Substitutions in a minibinder against a bacterial PIN domain protein

The target was a bacterial PIN domain-containing protein. Its binding site was a mostly helical surface bordered by loops, mixing hydrophobic patches with charged side chains.

Target sequence: MNIVLDTSVLVAAMRSQHGASQQLLRQLPSPHFTPALSVALYMEWQSVLTRPEHRPPGISNAQMLGFLRYLASLSRLQDIYYLWRPFLRDPTDDMVLECAVASHSRFIVTHNIKDFRRSQELGVEAVMPSHCLKHLETLP

The starting design, a three-helix minibinder of 65 residues: MTDEEVEKKIEESEEIIEALEELRENRDKLSPEERRRLEREKWEELQKFMHPDVKRYFGRIIDGR

Structure prediction before any mutation:
Amino acid sequence: MNIVLDTSVLVAAMRSQHGASQQLLRQLPSPHFTPALSVALYMEWQSVLTRPEHRPPGISNAQMLGFLRYLASLSRLQDIYYLWRPFLRDPTDDMVLECAVASHSRFIVTHNIKDFRRSQELGVEAVMPSHCLKHLETLP
Amino acid sequence: MTDEEVEKKIEESEEIIEALEELRENRDKLSPEERRRLEREKWEELQKFMHPDVKRYFGRIIDGR
Repeated sequence: MNIVLDTSVLVAAMRSQHGASQQLLRQLPSPHFTPALSVALYMEWQSVLTRPEHRPPGISNAQMLGFLRYLASLSRLQDIYYLWRPFLRDPTDDMVLECAVASHSRFIVTHNIKDFRRSQELGVEAVMPSHCLKHLETLP
Repeated sequence: MTDEEVEKKIEESEEIIEALEELRENRDKLSPEERRRLEREKWEELQKFMHPDVKRYFGRIIDGR
């Protein structure tokens, strides 16, 4: 299945080695799910995760870029054909939703579920990383 | 591969990222089909470039190794 990883998932993964966000990323590459990624979403990942407040202690900027670019290399590139903005309150969230709709993703994985509550109108469910992990456990 | 060699590969991948950013910023200068083709070519370059040698930094961050 396809999923879209909101930037909040990557930020949370940097803060906790035992959290659901990191457990989800640790499964990659996976036969069960593929991250869908647009160029715009990748640029947001890079802009946010290279900030000093989001880098783990002892990790250089180059090492963070290596992490993000490897994660991108495991992801499916999704073309964005339509911009139907504004739909959500935050344009950054619209970018995530557009990627998820265009890629036919099962989930938007995020820590900010309420910001995506309207995603169900477009056939995409916003879930916490723990919910995504639980769903993956039910697959054959 | 050493940390220095990996960091050099990451620096070299910057050209690929800049090309992707430029294609996105200049989307009106190409047909949608040409832009998508060039983006896929650059994305495929990124995937080959970020080959297993860089994977250990993913593991270092994710697994603490």

All structures and binding effects described here were computed rather than measured. Each design was built on, and compared with, the best so far, called the working design. Substitutions were carried forward only where stated.

1. E21H/Y57F/D63P changed binder E21 in helix 1, which grazed target M43, and Y57 and D63 in helix 3, which respectively lay against target Q63 and formed a salt bridge with target R26. With these swapped in, the binder ended up weaker in prediction. No reliable pose emerged. Losing the salt bridge or straining the helix with proline may have contributed.

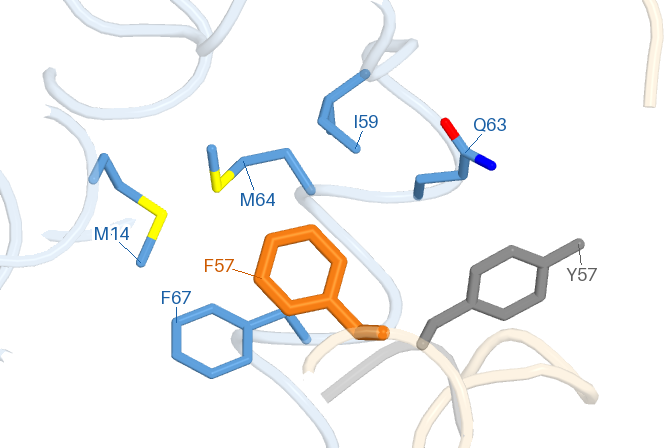
Y57F near target M14, I59, Q63, M64 and F67, with the old side chain gray, the new one orange and target residues blue. Each close-up shows one of several predicted models, with close polar atoms joined by dashes; the discussion ignores those that don't recur across predictions.

2. R24S shortened a helix 1 residue that rested on target A40. Computed against the working design, the outcome was about flat for binding. Serine only brushed target V39, suggesting that the long arginine had added little.

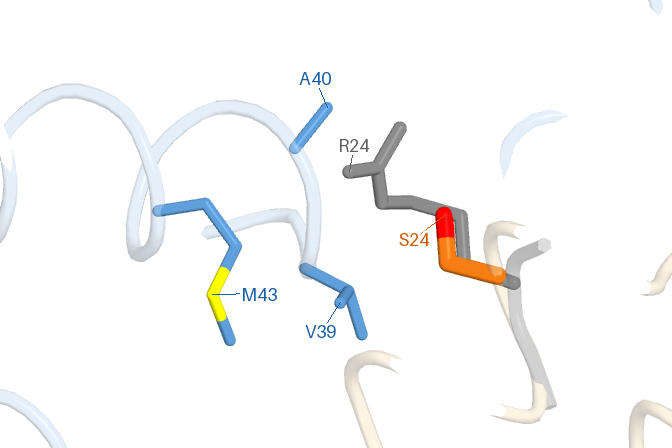
R24S beside target V39, A40 and M43.

3. L20A trimmed a helix 1 leucine that touched target V39. Its predicted effect on binding was detrimental. The binder could not be placed with confidence, but alanine was probably too short to cover this hydrophobic spot.

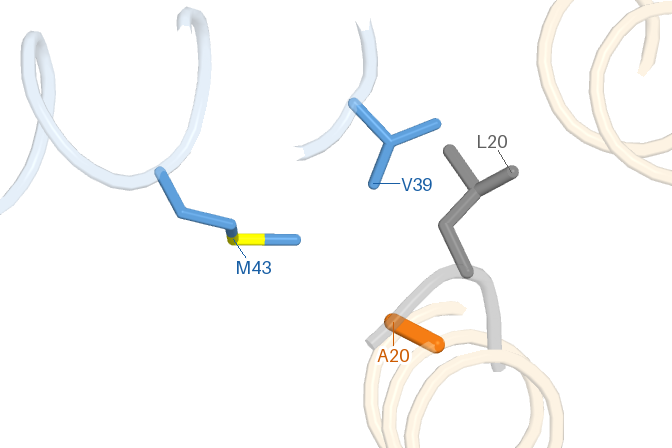
L20A, laid onto the earlier pose, with target V39 and M43.

4. F49L replaced a helix 2 phenylalanine that had no consistent target contact. Relative to the working design, it made a better predicted binder and was carried forward. Leucine made no consistent contact either, although binder W43 gained a hydrogen bond to the backbone of target S75. The contacts at position 49 did not explain the gain; helix 2 may have settled differently.

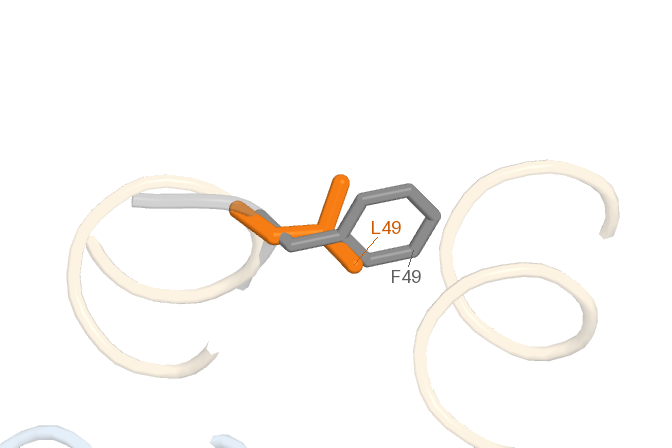
F49L, with no target residue close enough to draw.

5. W43E/Y57T/R65L altered binder W43, which nestled among target L37, A72 and L77 and bonded to the S75 backbone; Y57, on target Q63; and the terminal R65, which had no regular partner. The swap left a far weaker predicted binder, without a dependable pose. Putting a carboxylate where a large ring had covered hydrophobic residues was a plausible cause, though it was not tested alone.

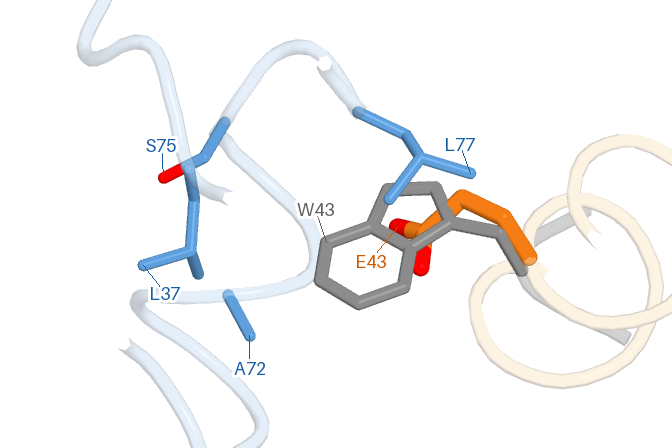
W43E, laid onto the earlier pose, with target L37, A72, S75 and L77.

6. S13Y/I17T/I62W changed binder S13, hydrogen-bonded to target R69; I17, against target Y42, M43 and R69; and I62 in helix 3, against target Q22, R26 and F67. The computed outcome was strongly negative for binding, and the pose was uncertain. Either new ring could have crowded the interface, but their effects could not be separated from the threonine's.

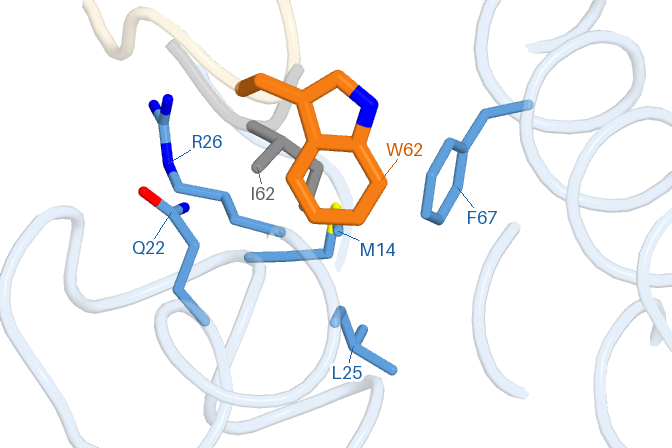
I62W among target M14, Q22, L25, R26 and F67.

7. E21N removed the charge from a helix 1 residue lying on target M43. The predicted effect on binding was roughly neutral. Asparagine kept that contact, so the charge seemed dispensable, as one might expect beside a nonpolar methionine.

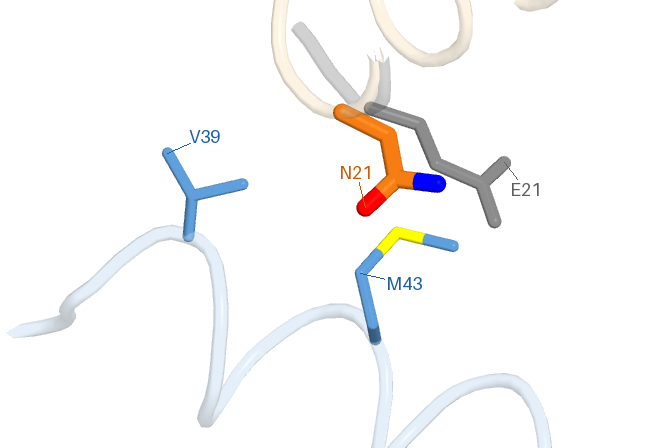
E21N beside target V39 and M43.

8. S13E/E39V/F58I changed binder S13, bonded to target R69; E39 in helix 2, near the similarly charged target D79; and F58 in helix 3, against target F67, Y70 and L71. Relative to the working design, this made a far poorer predicted binder. No trustworthy pose remained. Losing aromatic packing or the serine's hydrogen bond may have outweighed any relief of charge repulsion.

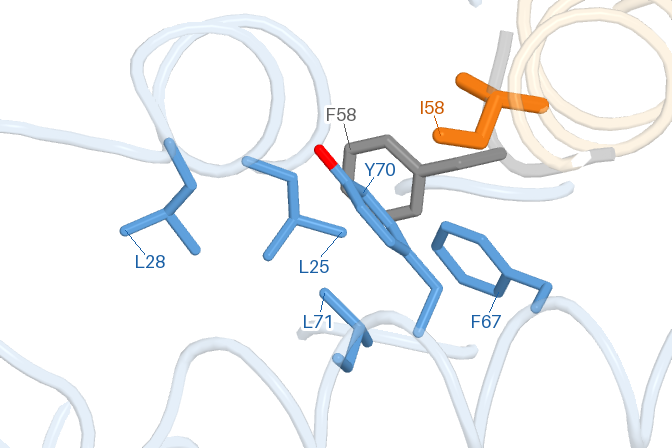
F58I among target L25, L28, F67, Y70 and L71.

9. D63F replaced the helix 3 aspartate that paired with target R26. With phenylalanine swapped in, the binder ended up far stronger in prediction, and this became the working design. The ring lay against target Q22, L25, R26 and F67, and a backbone hydrogen bond linked the residue to R26. Binder K55 also reached target P29. Burying this partly hydrophobic patch was probably worth more than a salt bridge competing with water.

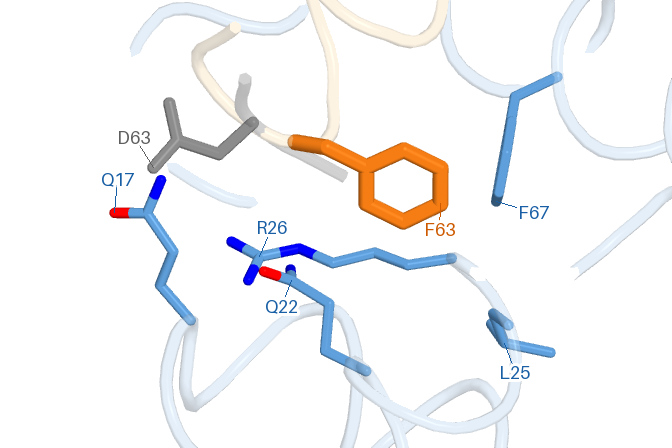
D63F among target Q17, Q22, L25, R26 and F67.

10. M50D changed the methionine in the loop between binder helices 2 and 3, which spanned target G66, R69, Y70 and S73. The computed outcome was strongly negative for binding. No reliable placement was found. Aspartate probably lacked methionine's flexible nonpolar reach and was costly to strip of water, even near an arginine.

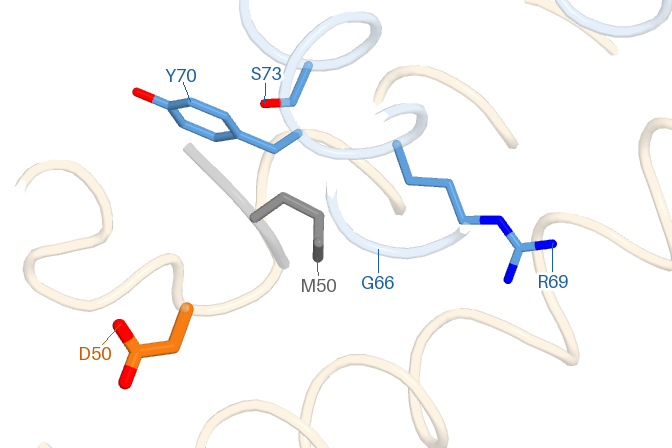
M50D, laid onto the earlier pose, with target G66, R69, Y70 and S73.

11. R24I/R40F/M50N altered binder R24, now on target V39; R40 in helix 2, salt-bridged to target D79; and M50, on the patch around target Y70. The predicted effect on binding was severely detrimental. Neither I24 nor F40 held a stable contact, while N50 touched target L74 and made a backbone hydrogen bond with target S73. The lost salt bridge and methionine packing were both plausible causes.

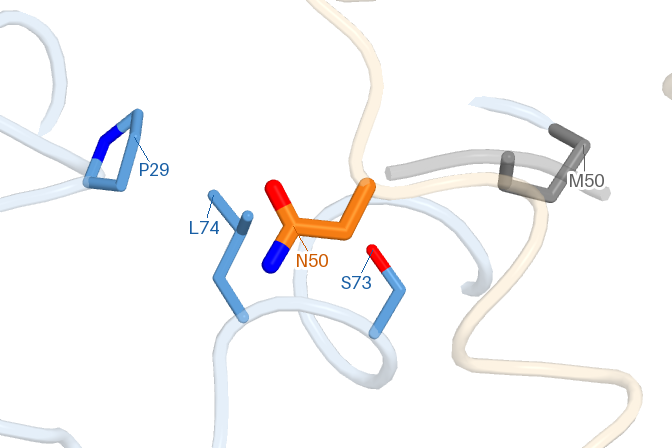
M50N with target P29, S73 and L74, the old binder laid onto the new pose.

12. Q47R/F58Y/F63D changed binder Q47 in helix 2, which touched target S73 and bonded to the S75 backbone; F58, on target G66, F67 and Y70; and F63, on the patch around target L25. Together they made a far poorer predicted binder. Binder R47 bonded to the target backbone at S73 and S75, and Y58 at L25, but D63 only skimmed target Q17 and R26. Given design 9, reverting position 63 probably explained much of the loss.

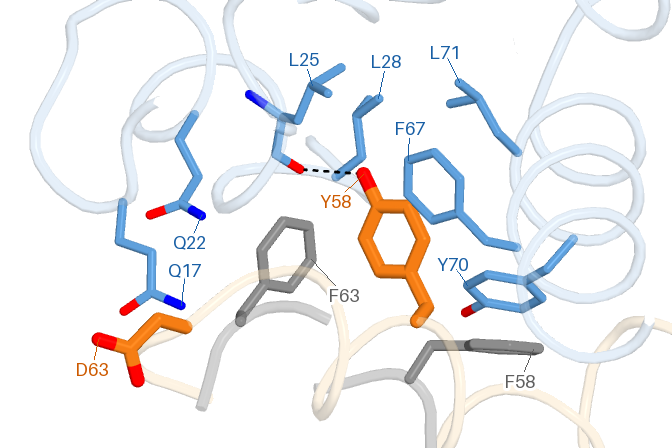
F58Y/F63D with target Q17, Q22, L25, L28, F67, Y70 and L71.

13. Q47L changed only the glutamine that contacted target S73 and the S75 backbone. This swap left the binder far weaker in prediction. Leucine still touched S73, but its side chain could not form a hydrogen bond, and binder H51 and K55 lost contact with target L74 and P29, respectively. A polar residue seemed better suited beside this stretch of target backbone.

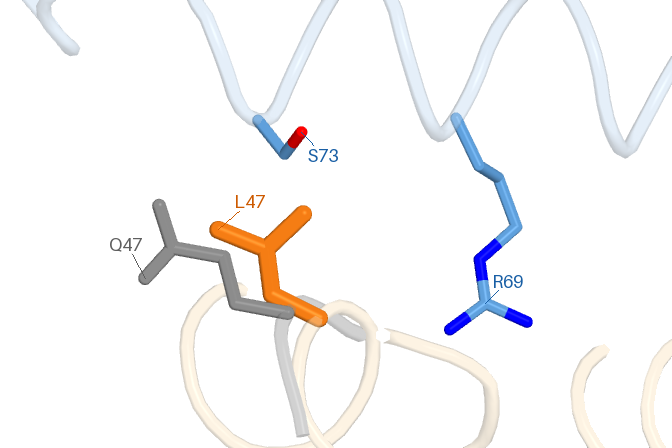
Q47L with target R69 and S73, the old binder laid onto the new pose.

14. I10R/I17A/E39V altered binder I10 in helix 1, on target G66; I17, on target Y42, M43 and R69; and E39, near target D79. The computed outcome was strongly negative for binding, with no convincing pose. The new arginine might have been repelled by target R69, and alanine might have left a gap, but neither was isolated.

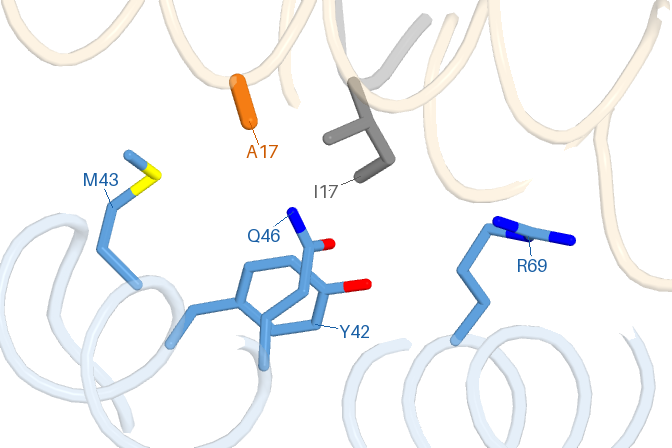
I17A beside target Y42, M43, Q46 and R69.

15. L20Y/E39D/K55E changed binder L20, on target V39; E39, near target D79; and K55 in helix 3, on target P29 and Y70. The predicted effect on binding was highly detrimental. Y20 met target V39, A40 and M43, D39 touched target V39, and E55 lay on target R69 and Y70 while bonding to S73. However, the binder shifted, and its S13 and E14 lost their bonds to target R69. The new contacts apparently could not compensate for that rearrangement.

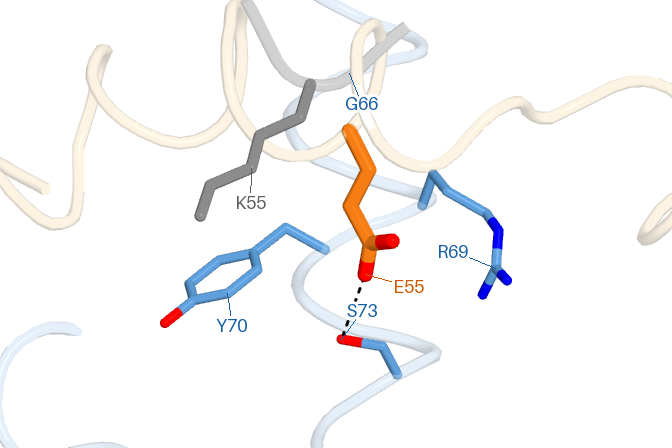
K55E with target G66, R69, Y70 and S73, the old binder laid onto the new pose.

16. I17D/R24Y/R65E altered binder I17, on target Y42, M43 and R69; R24, on target V39; and R65, near the likewise positive target R26. Relative to the working design, this made a better predicted binder, and all three were kept. D17 formed hydrogen bonds with target Y42 and Q46 and a salt bridge with target R69. Y24 covered target V39, A40 and M43, and E65 paired with target R26. Better charge matching and broader packing probably outweighed the lost bonds from binder E14 and Q47, although no single substitution could be credited.

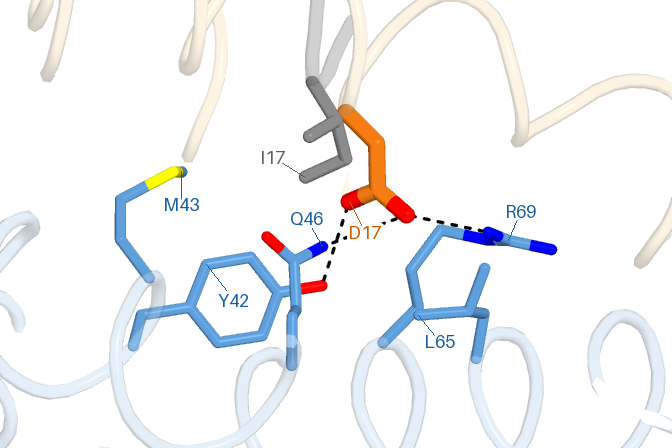
I17D among target Y42, M43, Q46, L65 and R69.

17. L46Q replaced a helix 2 leucine resting on target R69 and S73. With glutamine swapped in, predicted binding ended up far weaker. The pose was unresolved. Leucine may have shielded the nonpolar stem of that arginine, a role poorly suited to an amide.

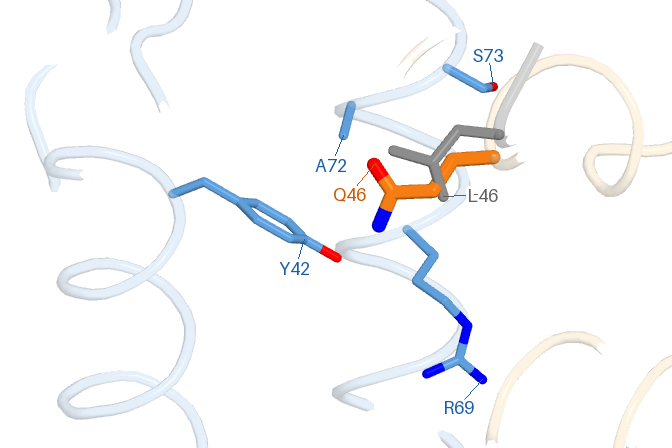
L46Q, laid onto the earlier pose, with target Y42, R69, A72 and S73.

18. E21D/L49D/V54A changed binder E21, on target M43; L49, now touching target R69; and V54 in helix 3, on target Y70. The computed outcome was strongly negative for binding. In a shifted pose, D21 scarcely reached target M43, D49 had no lasting contact, and A54 stayed on target Y70. Reduced nonpolar packing may have unseated helix 2, since binder W43 and L46 also lost contacts.

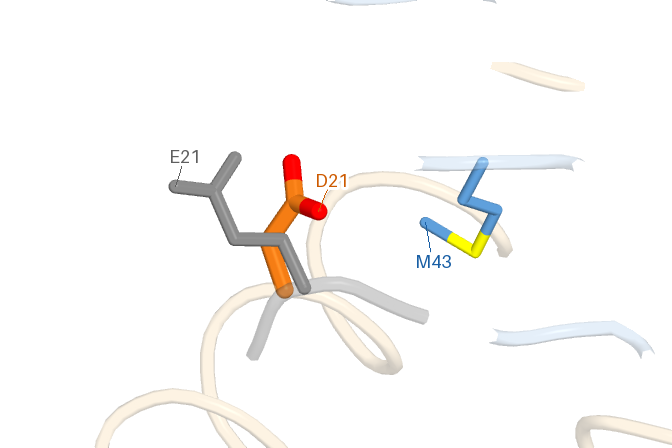
E21D with target M43, the old binder laid onto the new pose.

The best overall was design 16, which carried I17D/R24Y/F49L/D63F/R65E. It had a confidently modelled interface and was predicted to bind far better than the start.

Its sequence: MTDEEVEKKIEESEEIDEALEELYENRDKLSPEERRRLEREKWEELQKLMHPDVKRYFGRIIFGE

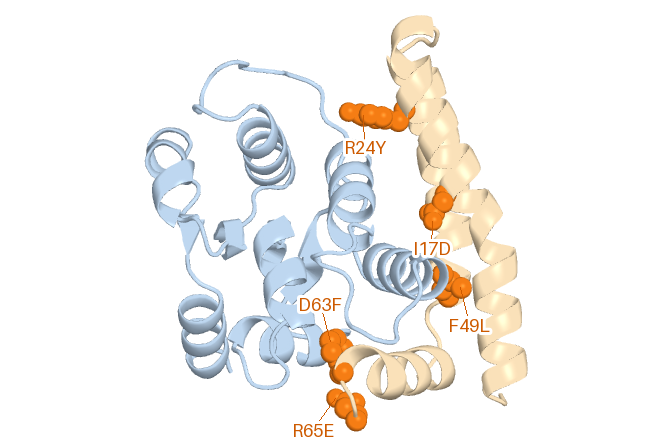
The final complex, with the target pale blue, the binder pale orange and side chains that differ from the start as orange spheres.

Against this target, the predictions favored large nonpolar side chains at the main packing sites: binder W43 against target L37, A72 and L77, F58 against target F67 and Y70, and F63 against target L25 and F67. The evidence was clearest for F63, as the other two were changed only in combinations. Single substitutions also supported leucine at binder positions 20, 46 and 49, methionine at 50, and glutamine over leucine at 47.

Around that packing, the predictions favored polar partners for the target's arginines, with binder S13 and D17 at R69 and E65 at R26, alongside a tyrosine at binder position 24. D17, Y24 and E65 were supported only as a group. Binder position 21 tolerated asparagine, and position 24 tolerated serine in place of arginine. The changes to avoid were shrinking the hydrophobic contact residues named above or making them polar, and adding local contacts at the cost of shifting the whole binder.